# Reading a minibinder interface on Slr1142

The binder covers a helical surface of the bacterial protein Slr1142, where a hydrophobic patch lies between a cluster of arginines and a stretch rich in aspartates. The starting design has 63 residues and lays two helices against this surface. All structures and outcomes here are computed, and none is measured in a laboratory.

Target sequence: MQQAAIPANEQQRLAHLQNLKILDTPSDEKFNRITRLLCRVLDMPVAAISLVDENRQWFKSIRGLDLTETPRCVSFCAHTILEDRTLVISDTLSDLRFADNPLVLEAPHVRFYAGHPLKILDNIHVGTLCVYDTKPREISDDDVQFLEDLAITVANELKAHMFKRFFTV

Starting binder: MSRFRGLTAYERMQAIVEELAEEAEEGSEDVAEDYAEFPPLLLELLERRRRRRNSSSSSRRRR

Each round mutates the binder and compares the result with the current lead, the best design so far. Mutations made together share one outcome, so their individual roles can only be inferred.

## Round 1: What happens with Gly27 to Thr and Arg48 to Gln?

Prediction: The pair is strongly deleterious, and no reliable complex emerges. Gly27 is a loop residue without lasting target contact. Arg48, on the second helix, lies against target Asp149 and Ile152 and hydrogen-bonds to Thr153 and the Asp149 backbone. Shorter, uncharged glutamine may be unable to span these partners.

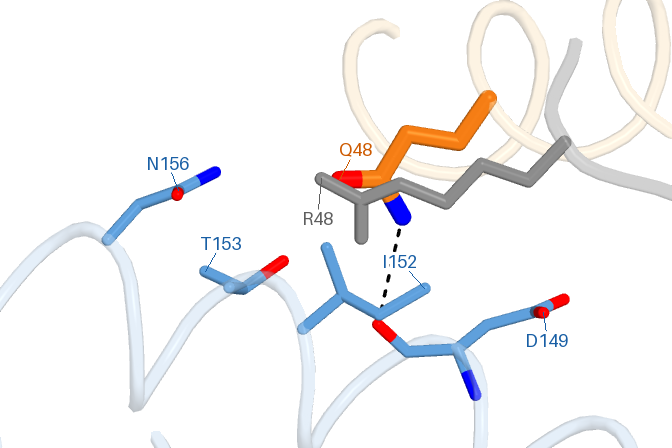
Arg48 to Gln near target Asp149, Ile152 and Thr153, with the old side chain gray, the new one orange and target residues blue. Here and below, any dashes link polar atoms that lie close in one sampled model; the text follows the consensus of the predictions, so the two can differ.

## Round 2: How do Arg48 to Tyr and Arg52 to Gln fare?

Prediction: Computed binding is much weaker. Tyr48 still rests against target Asp149 but loses the arginine's hydrogen bonds. Gln52 gives up a salt bridge to Asp149 and a hydrogen bond to Gln145, and binder Tyr10 loses its bonds to the target backbone. Removing both positive charges probably suits this acidic region poorly.

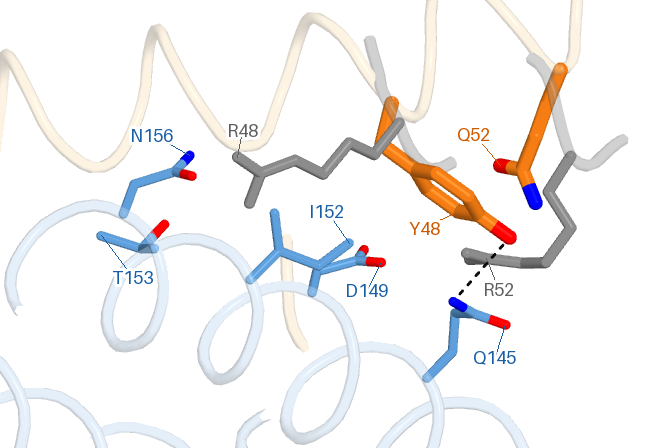
Arg48 to Tyr and Arg52 to Gln beside target Gln145, Asp149 and Thr153.

## Round 3: What follows from Asp34 to Thr, Glu37 to Ala and Glu44 to Ile?

Prediction: The variant is far inferior by the score, with its placement uncertain. In the lead, Asp34 forms salt bridges with target Arg33 and Arg36, Glu37 leans on Arg33, and Glu44 only grazes Thr153. Stripping acids from the helix facing these arginines is a plausible cause.

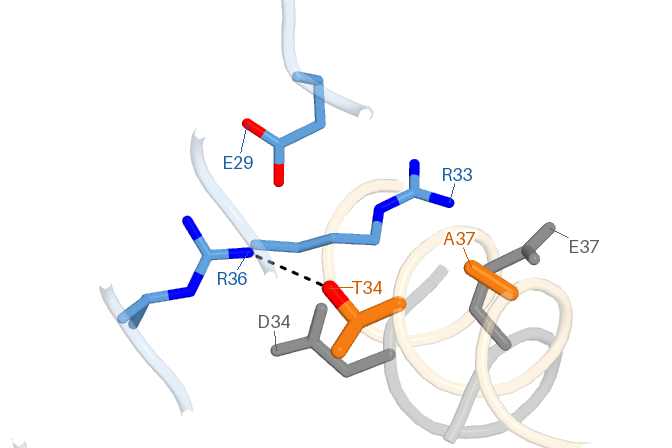
Asp34 to Thr and Glu37 to Ala near target Glu29, Arg33 and Arg36.

## Round 4: What do Thr8 to Ile, Met13 to Gln and Phe38 to Tyr do?

Prediction: Modelled binding is far weaker, and no dependable arrangement is found. Thr8 normally touches target Asp142, Met13 sits against Leu37 and Phe146, and Phe38 meets Arg33 and Leu37. Polar glutamine on the hydrophobic patch is one suspect.

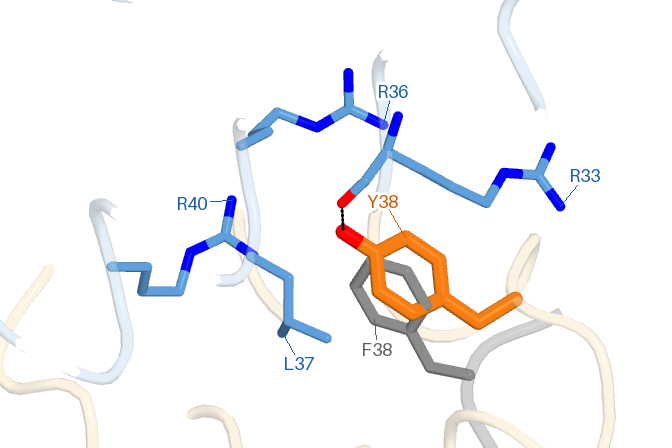
Phe38 to Tyr near target Arg33, Arg36, Leu37 and Arg40.

## Round 5: What about Met13 to Phe, Phe38 to Tyr and Ser56 to Gly?

Prediction: These mutations are predicted to be beneficial, and all three enter the current lead. Phe13 keeps methionine's partners, target Leu37 and Phe146, and its ring may fit them more closely. Tyr38 retains its packing and adds a hydrogen bond to the target's Arg33 backbone, while binder Glu44 gains one to Thr153. Loop position 56 stays clear of the target. No single mutation can take the credit, but Tyr38 now seems an unlikely culprit in round 4.

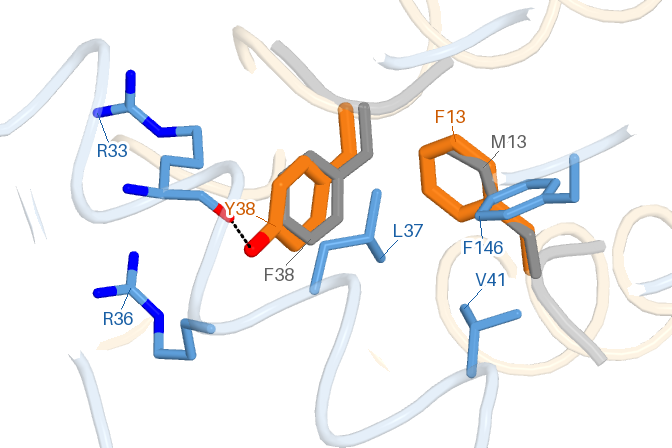
Phe38 to Tyr and Met13 to Phe beside target Arg33, Leu37 and Phe146.

## Round 6: How do Thr8 to Ser, Arg12 to Gln and Phe13 to Leu compare?

Prediction: They are strongly deleterious by the score, leaving the binding mode unresolved. The lead's Arg12 lies against target Val41 and hydrogen-bonds to its backbone, which glutamine may not reach. Leucine offers target Leu37 and Phe146 less surface than phenylalanine, and serine trims the side chain touching Asp142.

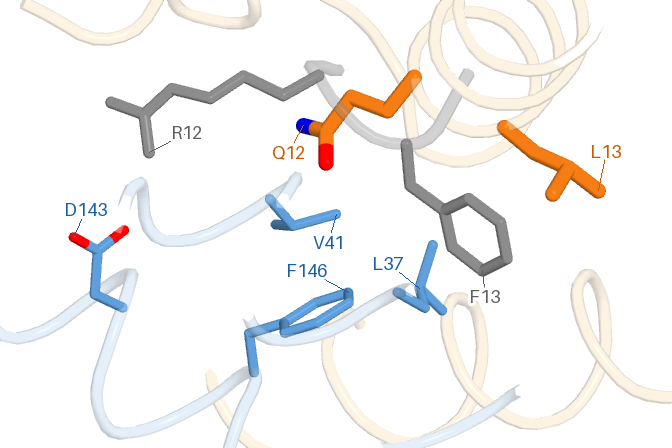
Arg12 to Gln and Phe13 to Leu, overlaid on the earlier pose, near target Leu37, Val41 and Phe146.

## Round 7: What comes of Arg12 to Leu and Arg48 to Val?

Prediction: Expected binding is much weaker, with no trustworthy complex. Neither hydrocarbon side chain can supply the hydrogen bonds these arginines make, Arg12 to target Val41 and Arg48 to Asp149 and Thr153. Both helices probably lose a polar anchor.

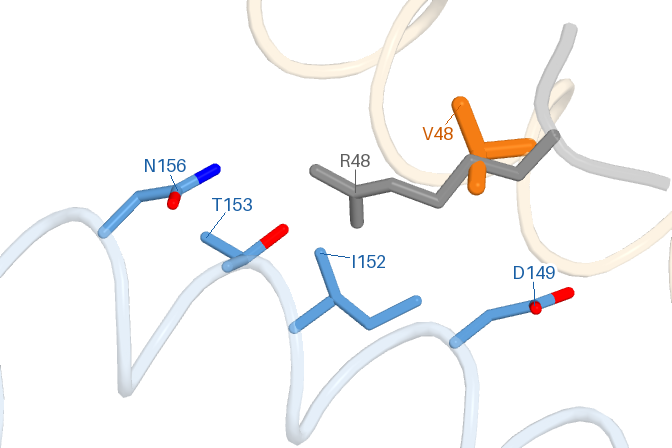
Arg48 to Val, overlaid on the earlier pose, near target Asp149, Ile152 and Thr153.

## Round 8: What is the effect of Tyr10 to Asp, Phe13 to Glu and Glu44 to Leu?

Prediction: The design scores far below the lead and cannot be placed reliably. Tyr10 ordinarily rests on target Phe146 and hydrogen-bonds to Asp149 and the backbone of Gln145 and Phe146. Aspartate could repel Asp149, while Glu13 would put charge on the hydrophobic patch. Leu44 cannot keep glutamate's bond to Thr153.

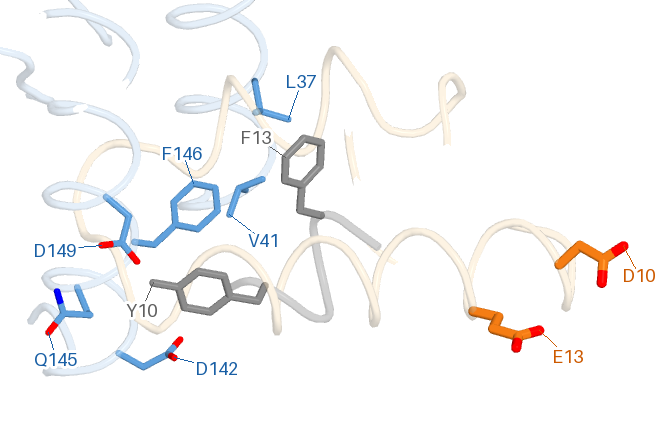
Tyr10 to Asp and Phe13 to Glu, overlaid on the earlier pose, near target Leu37, Phe146 and Asp149.

## Round 9: Where do Ala9 to Ser, Tyr10 to Thr and Phe13 to Pro lead?

Prediction: Computed binding is far weaker, and the geometry is uncertain. All three original residues touch target Phe146, with Ala9 also meeting Asp143. The mutations remove both aromatic rings, and proline may distort the first helix.

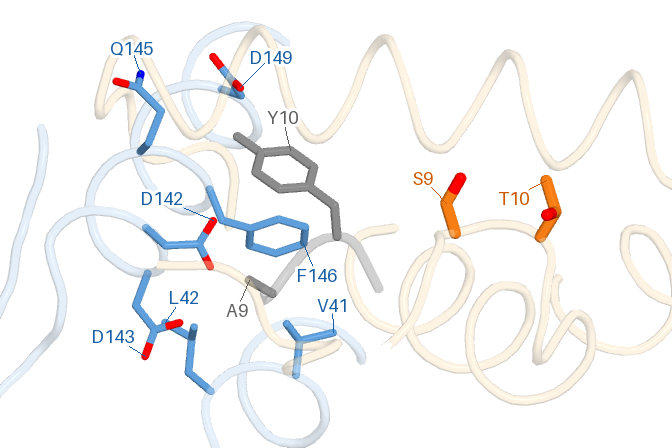
Tyr10 to Thr and Ala9 to Ser, overlaid on the earlier pose, near target Asp143, Phe146 and Asp149.

## Round 10: What happens with Phe13 to Glu and Glu37 to Phe?

Prediction: This exchange is predicted to be highly deleterious, yielding no credible complex. It assigns an acid to the position facing target Leu37 and Phe146, and a ring to the one beside Arg33. Overall composition is unchanged, but each side chain probably matches its surroundings less well.

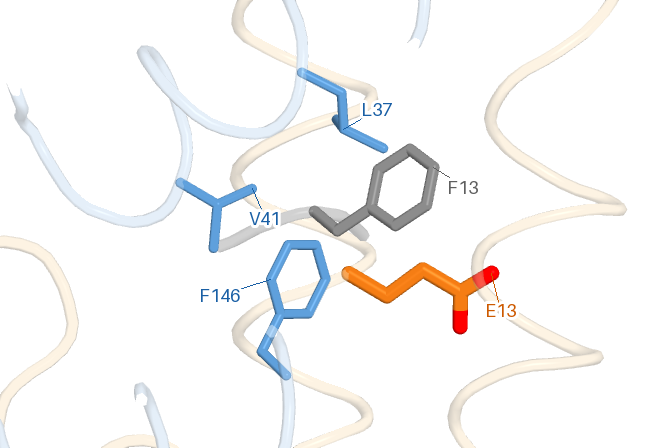
Phe13 to Glu near target Leu37, Val41 and Phe146.

## Round 11: How do Glu33 to Arg and Leu41 to Pro fare?

Prediction: The pair is far inferior by the score, with no settled placement. Binder Glu33 forms a salt bridge with target Arg33, so reversing its charge invites repulsion, despite the nearby target Glu29. Proline replaces a leucine that meets target Leu150 and Thr153, and may kink the second helix.

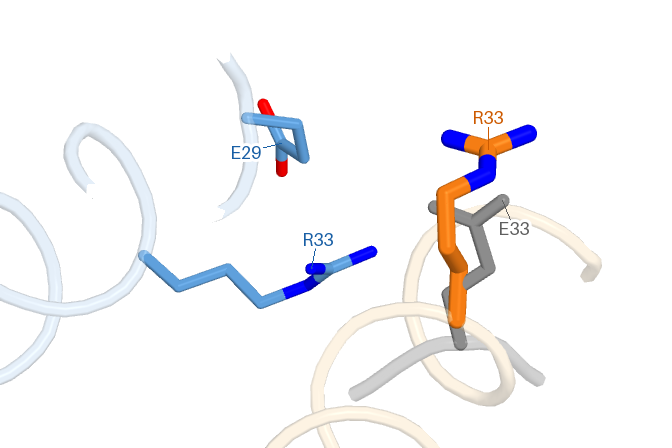
Binder Glu33 to Arg near target Glu29 and Arg33.

## Round 12: What do Thr8 to Leu, Tyr10 to Ser and Asp34 to Gly do?

Prediction: Modelled binding is much weaker, and the pose is unreliable. Besides altering the residue next to target Asp142, the mutations remove the ring on Phe146 and the acid paired with Arg33 and Arg36. Serine has a hydroxyl but probably lacks tyrosine's reach.

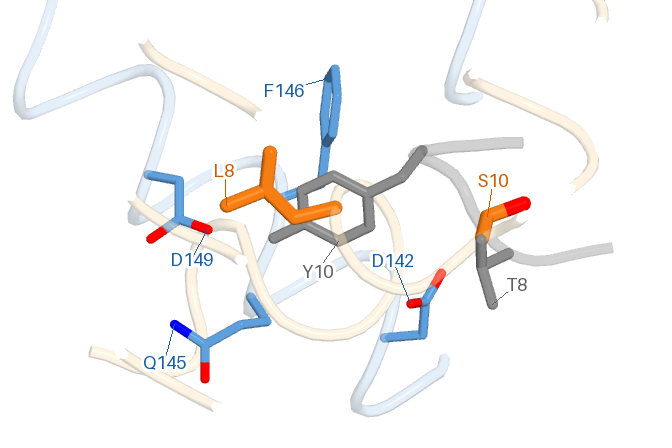
Tyr10 to Ser and Thr8 to Leu, overlaid on the earlier pose, near target Asp142, Phe146 and Asp149.

## Round 13: What about Thr8 to Leu and Arg49 to Leu?

Prediction: Computed binding is weaker. Leu8 loses threonine's contact with target Asp142, Leu49 loses a marginal one with Asp149, and binder Tyr10 drops its bond to the Phe146 backbone. These acidic edges seem to favor polar neighbors. The milder decline suggests that Leu8 alone does not explain round 12.

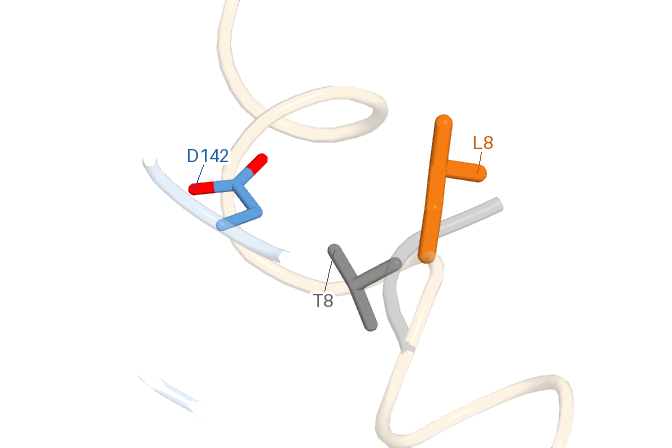
Thr8 to Leu near target Asp142.

## Round 14: What follows from Asp34 to Asn, Leu45 to Lys and Arg52 to Tyr?

Prediction: The combination is predicted to be strongly deleterious, and no convincing complex forms. Asn34 cannot make salt bridges with target Arg33 and Arg36, nor Tyr52 with Asp149. Leu45 normally nestles against Phe146, Asp149 and Leu150, where lysine's charge may be costly to bury even beside an acid.

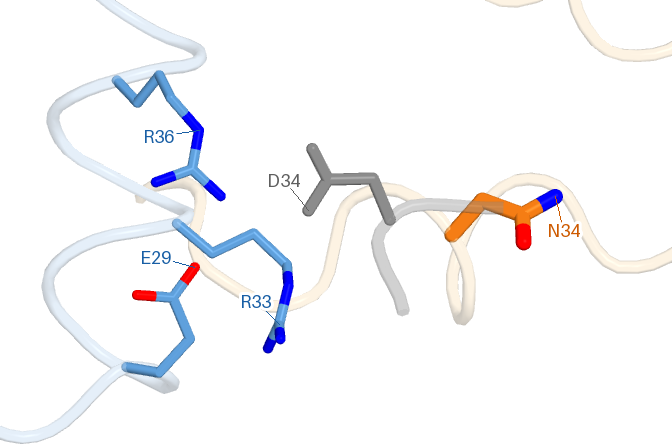
Asp34 to Asn, overlaid on the earlier pose, near target Glu29, Arg33 and Arg36.

## Round 15: How do Glu33 to Lys and Leu41 to Ser compare?

Prediction: They score far below the lead, with the binder's position in doubt. Lysine again places positive charge near target Arg33, and small, polar serine would cover Leu150 and Thr153 poorly. Proline's backbone strain is therefore not needed for a large decline at this pair of positions.

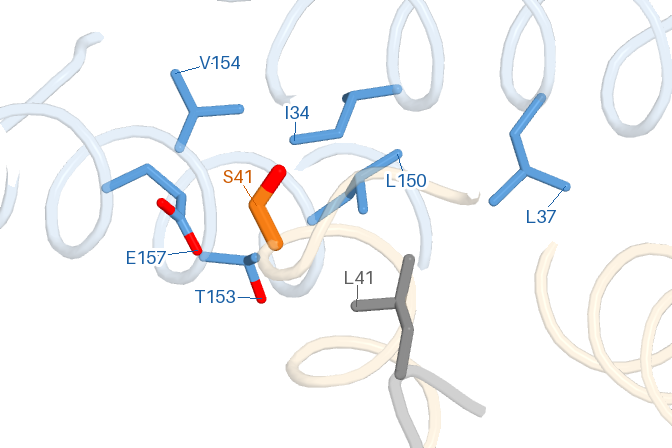
Leu41 to Ser, overlaid on the earlier pose, near target Leu37, Leu150 and Thr153.

## Round 16: What comes of Asp34 to His, Glu37 to Arg and Tyr38 to His?

Prediction: Expected binding is much weaker. His34 hydrogen-bonds to target Glu29 but forfeits the salt bridges to Arg33 and Arg36. Arg37 brings like charge against target Arg33, His38 only skims Arg33 and Leu37, and binder Glu33 loses its salt bridge. The new hydrogen bond apparently cannot offset these losses.

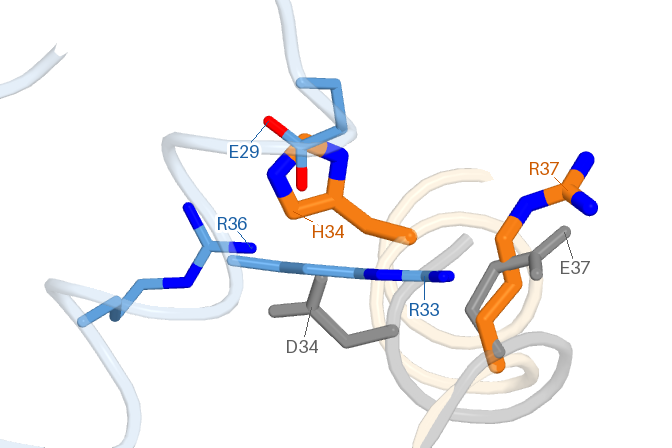
Asp34 to His and Glu37 to Arg near target Glu29, Arg33 and Arg36, with the old binder overlaid on the new pose.

## Round 17: What is the effect of Glu19 to Asp, Arg49 to Gln and Arg52 to Tyr?

Prediction: The variant is inferior by the score. Asp19 keeps its charge but loses the salt bridge to target Arg40, perhaps through shorter reach. Gln49 and Tyr52 make no lasting contact, ending the arginines' interactions around Gln145 and Asp149. Binder Tyr10 also loses its bonds to the target backbone.

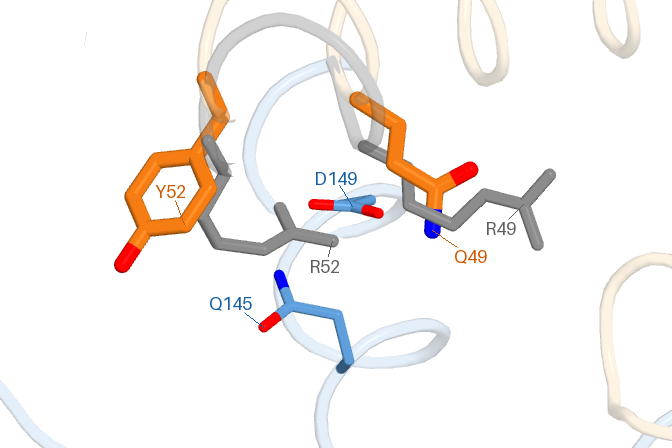
Arg52 to Tyr and Arg49 to Gln near target Gln145 and Asp149.

## Round 18: Where do Ala9 to Ile, Tyr10 to Trp and Arg52 to Asn lead?

Prediction: Modelled binding is far weaker. Ile9 still touches target Phe146 but leaves Asp143, while Trp10 and Asn52 lose their hold on the target. Contacts shift elsewhere, including a new salt bridge from binder Asp34 to target Arg40. The bulkier residues may displace the first helix, and tryptophan lacks tyrosine's hydroxyl.

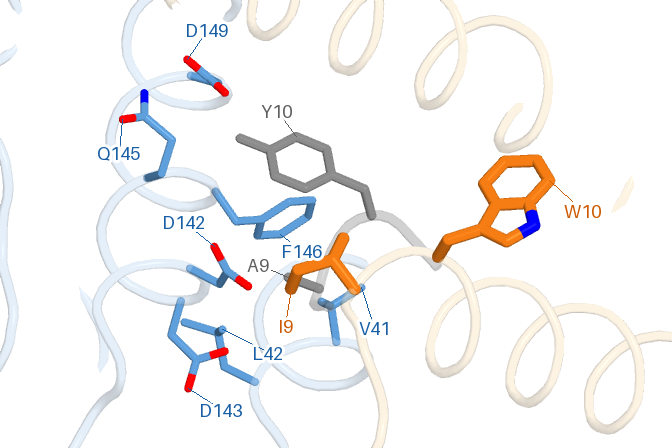
Ala9 to Ile and Tyr10 to Trp near target Asp143, Phe146 and Asp149.

## Round 19: What happens with Ala24 to Ile and Arg53 to Ser?

Prediction: Computed binding is stronger, and both mutations join the current lead. Position 24 on the first helix and position 53 on the second have no persistent target contact before or after. Binder Glu44 even loses its hydrogen bond to target Thr153, so the contacts do not explain the gain.

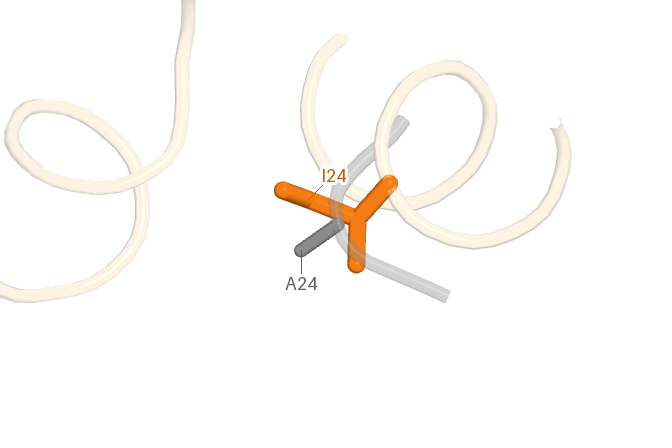
Ala24 to Ile, with no target residue close enough to be drawn.

## What the target wants

The best design comes from round 19 and carries Met13 to Phe, Ala24 to Ile, Phe38 to Tyr, Arg53 to Ser and Ser56 to Gly. It is superior to the start by the score, and its interface is modelled with confidence.

Final binder: MSRFRGLTAYERFQAIVEELAEEIEEGSEDVAEDYAEYPPLLLELLERRRRRSNSGSSSRRRR

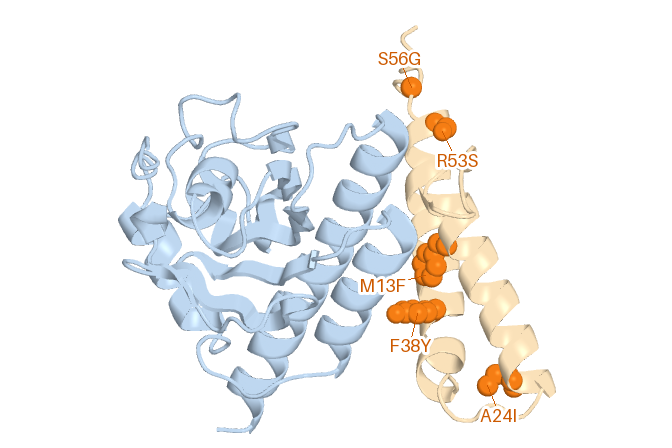
The final complex, with the target pale blue, the binder pale orange and side chains that differ from the start as orange spheres.

The predictions favor a hydrophobic center, with binder Phe13, Tyr38, Leu41 and Leu45 covering target Leu37, Phe146 and Leu150. Beside Phe146, they favor a small residue at binder position 9 and tyrosine at 10, which combines packing with hydrogen bonding.

Around that center, they favor complementary charge: acids at binder positions 33, 34 and 37 facing target Arg33 and Arg36, and arginines at 12, 48 and 52 along the side bearing Asp143 and Asp149. Since every round combines mutations, these preferences remain inferences. The changes to avoid appear to be polar or charged residues on the hydrophobic patch, prolines in the contact helices, positive charge facing target Arg33, and replacements that lack the reach or hydrogen bonds of the interface arginines.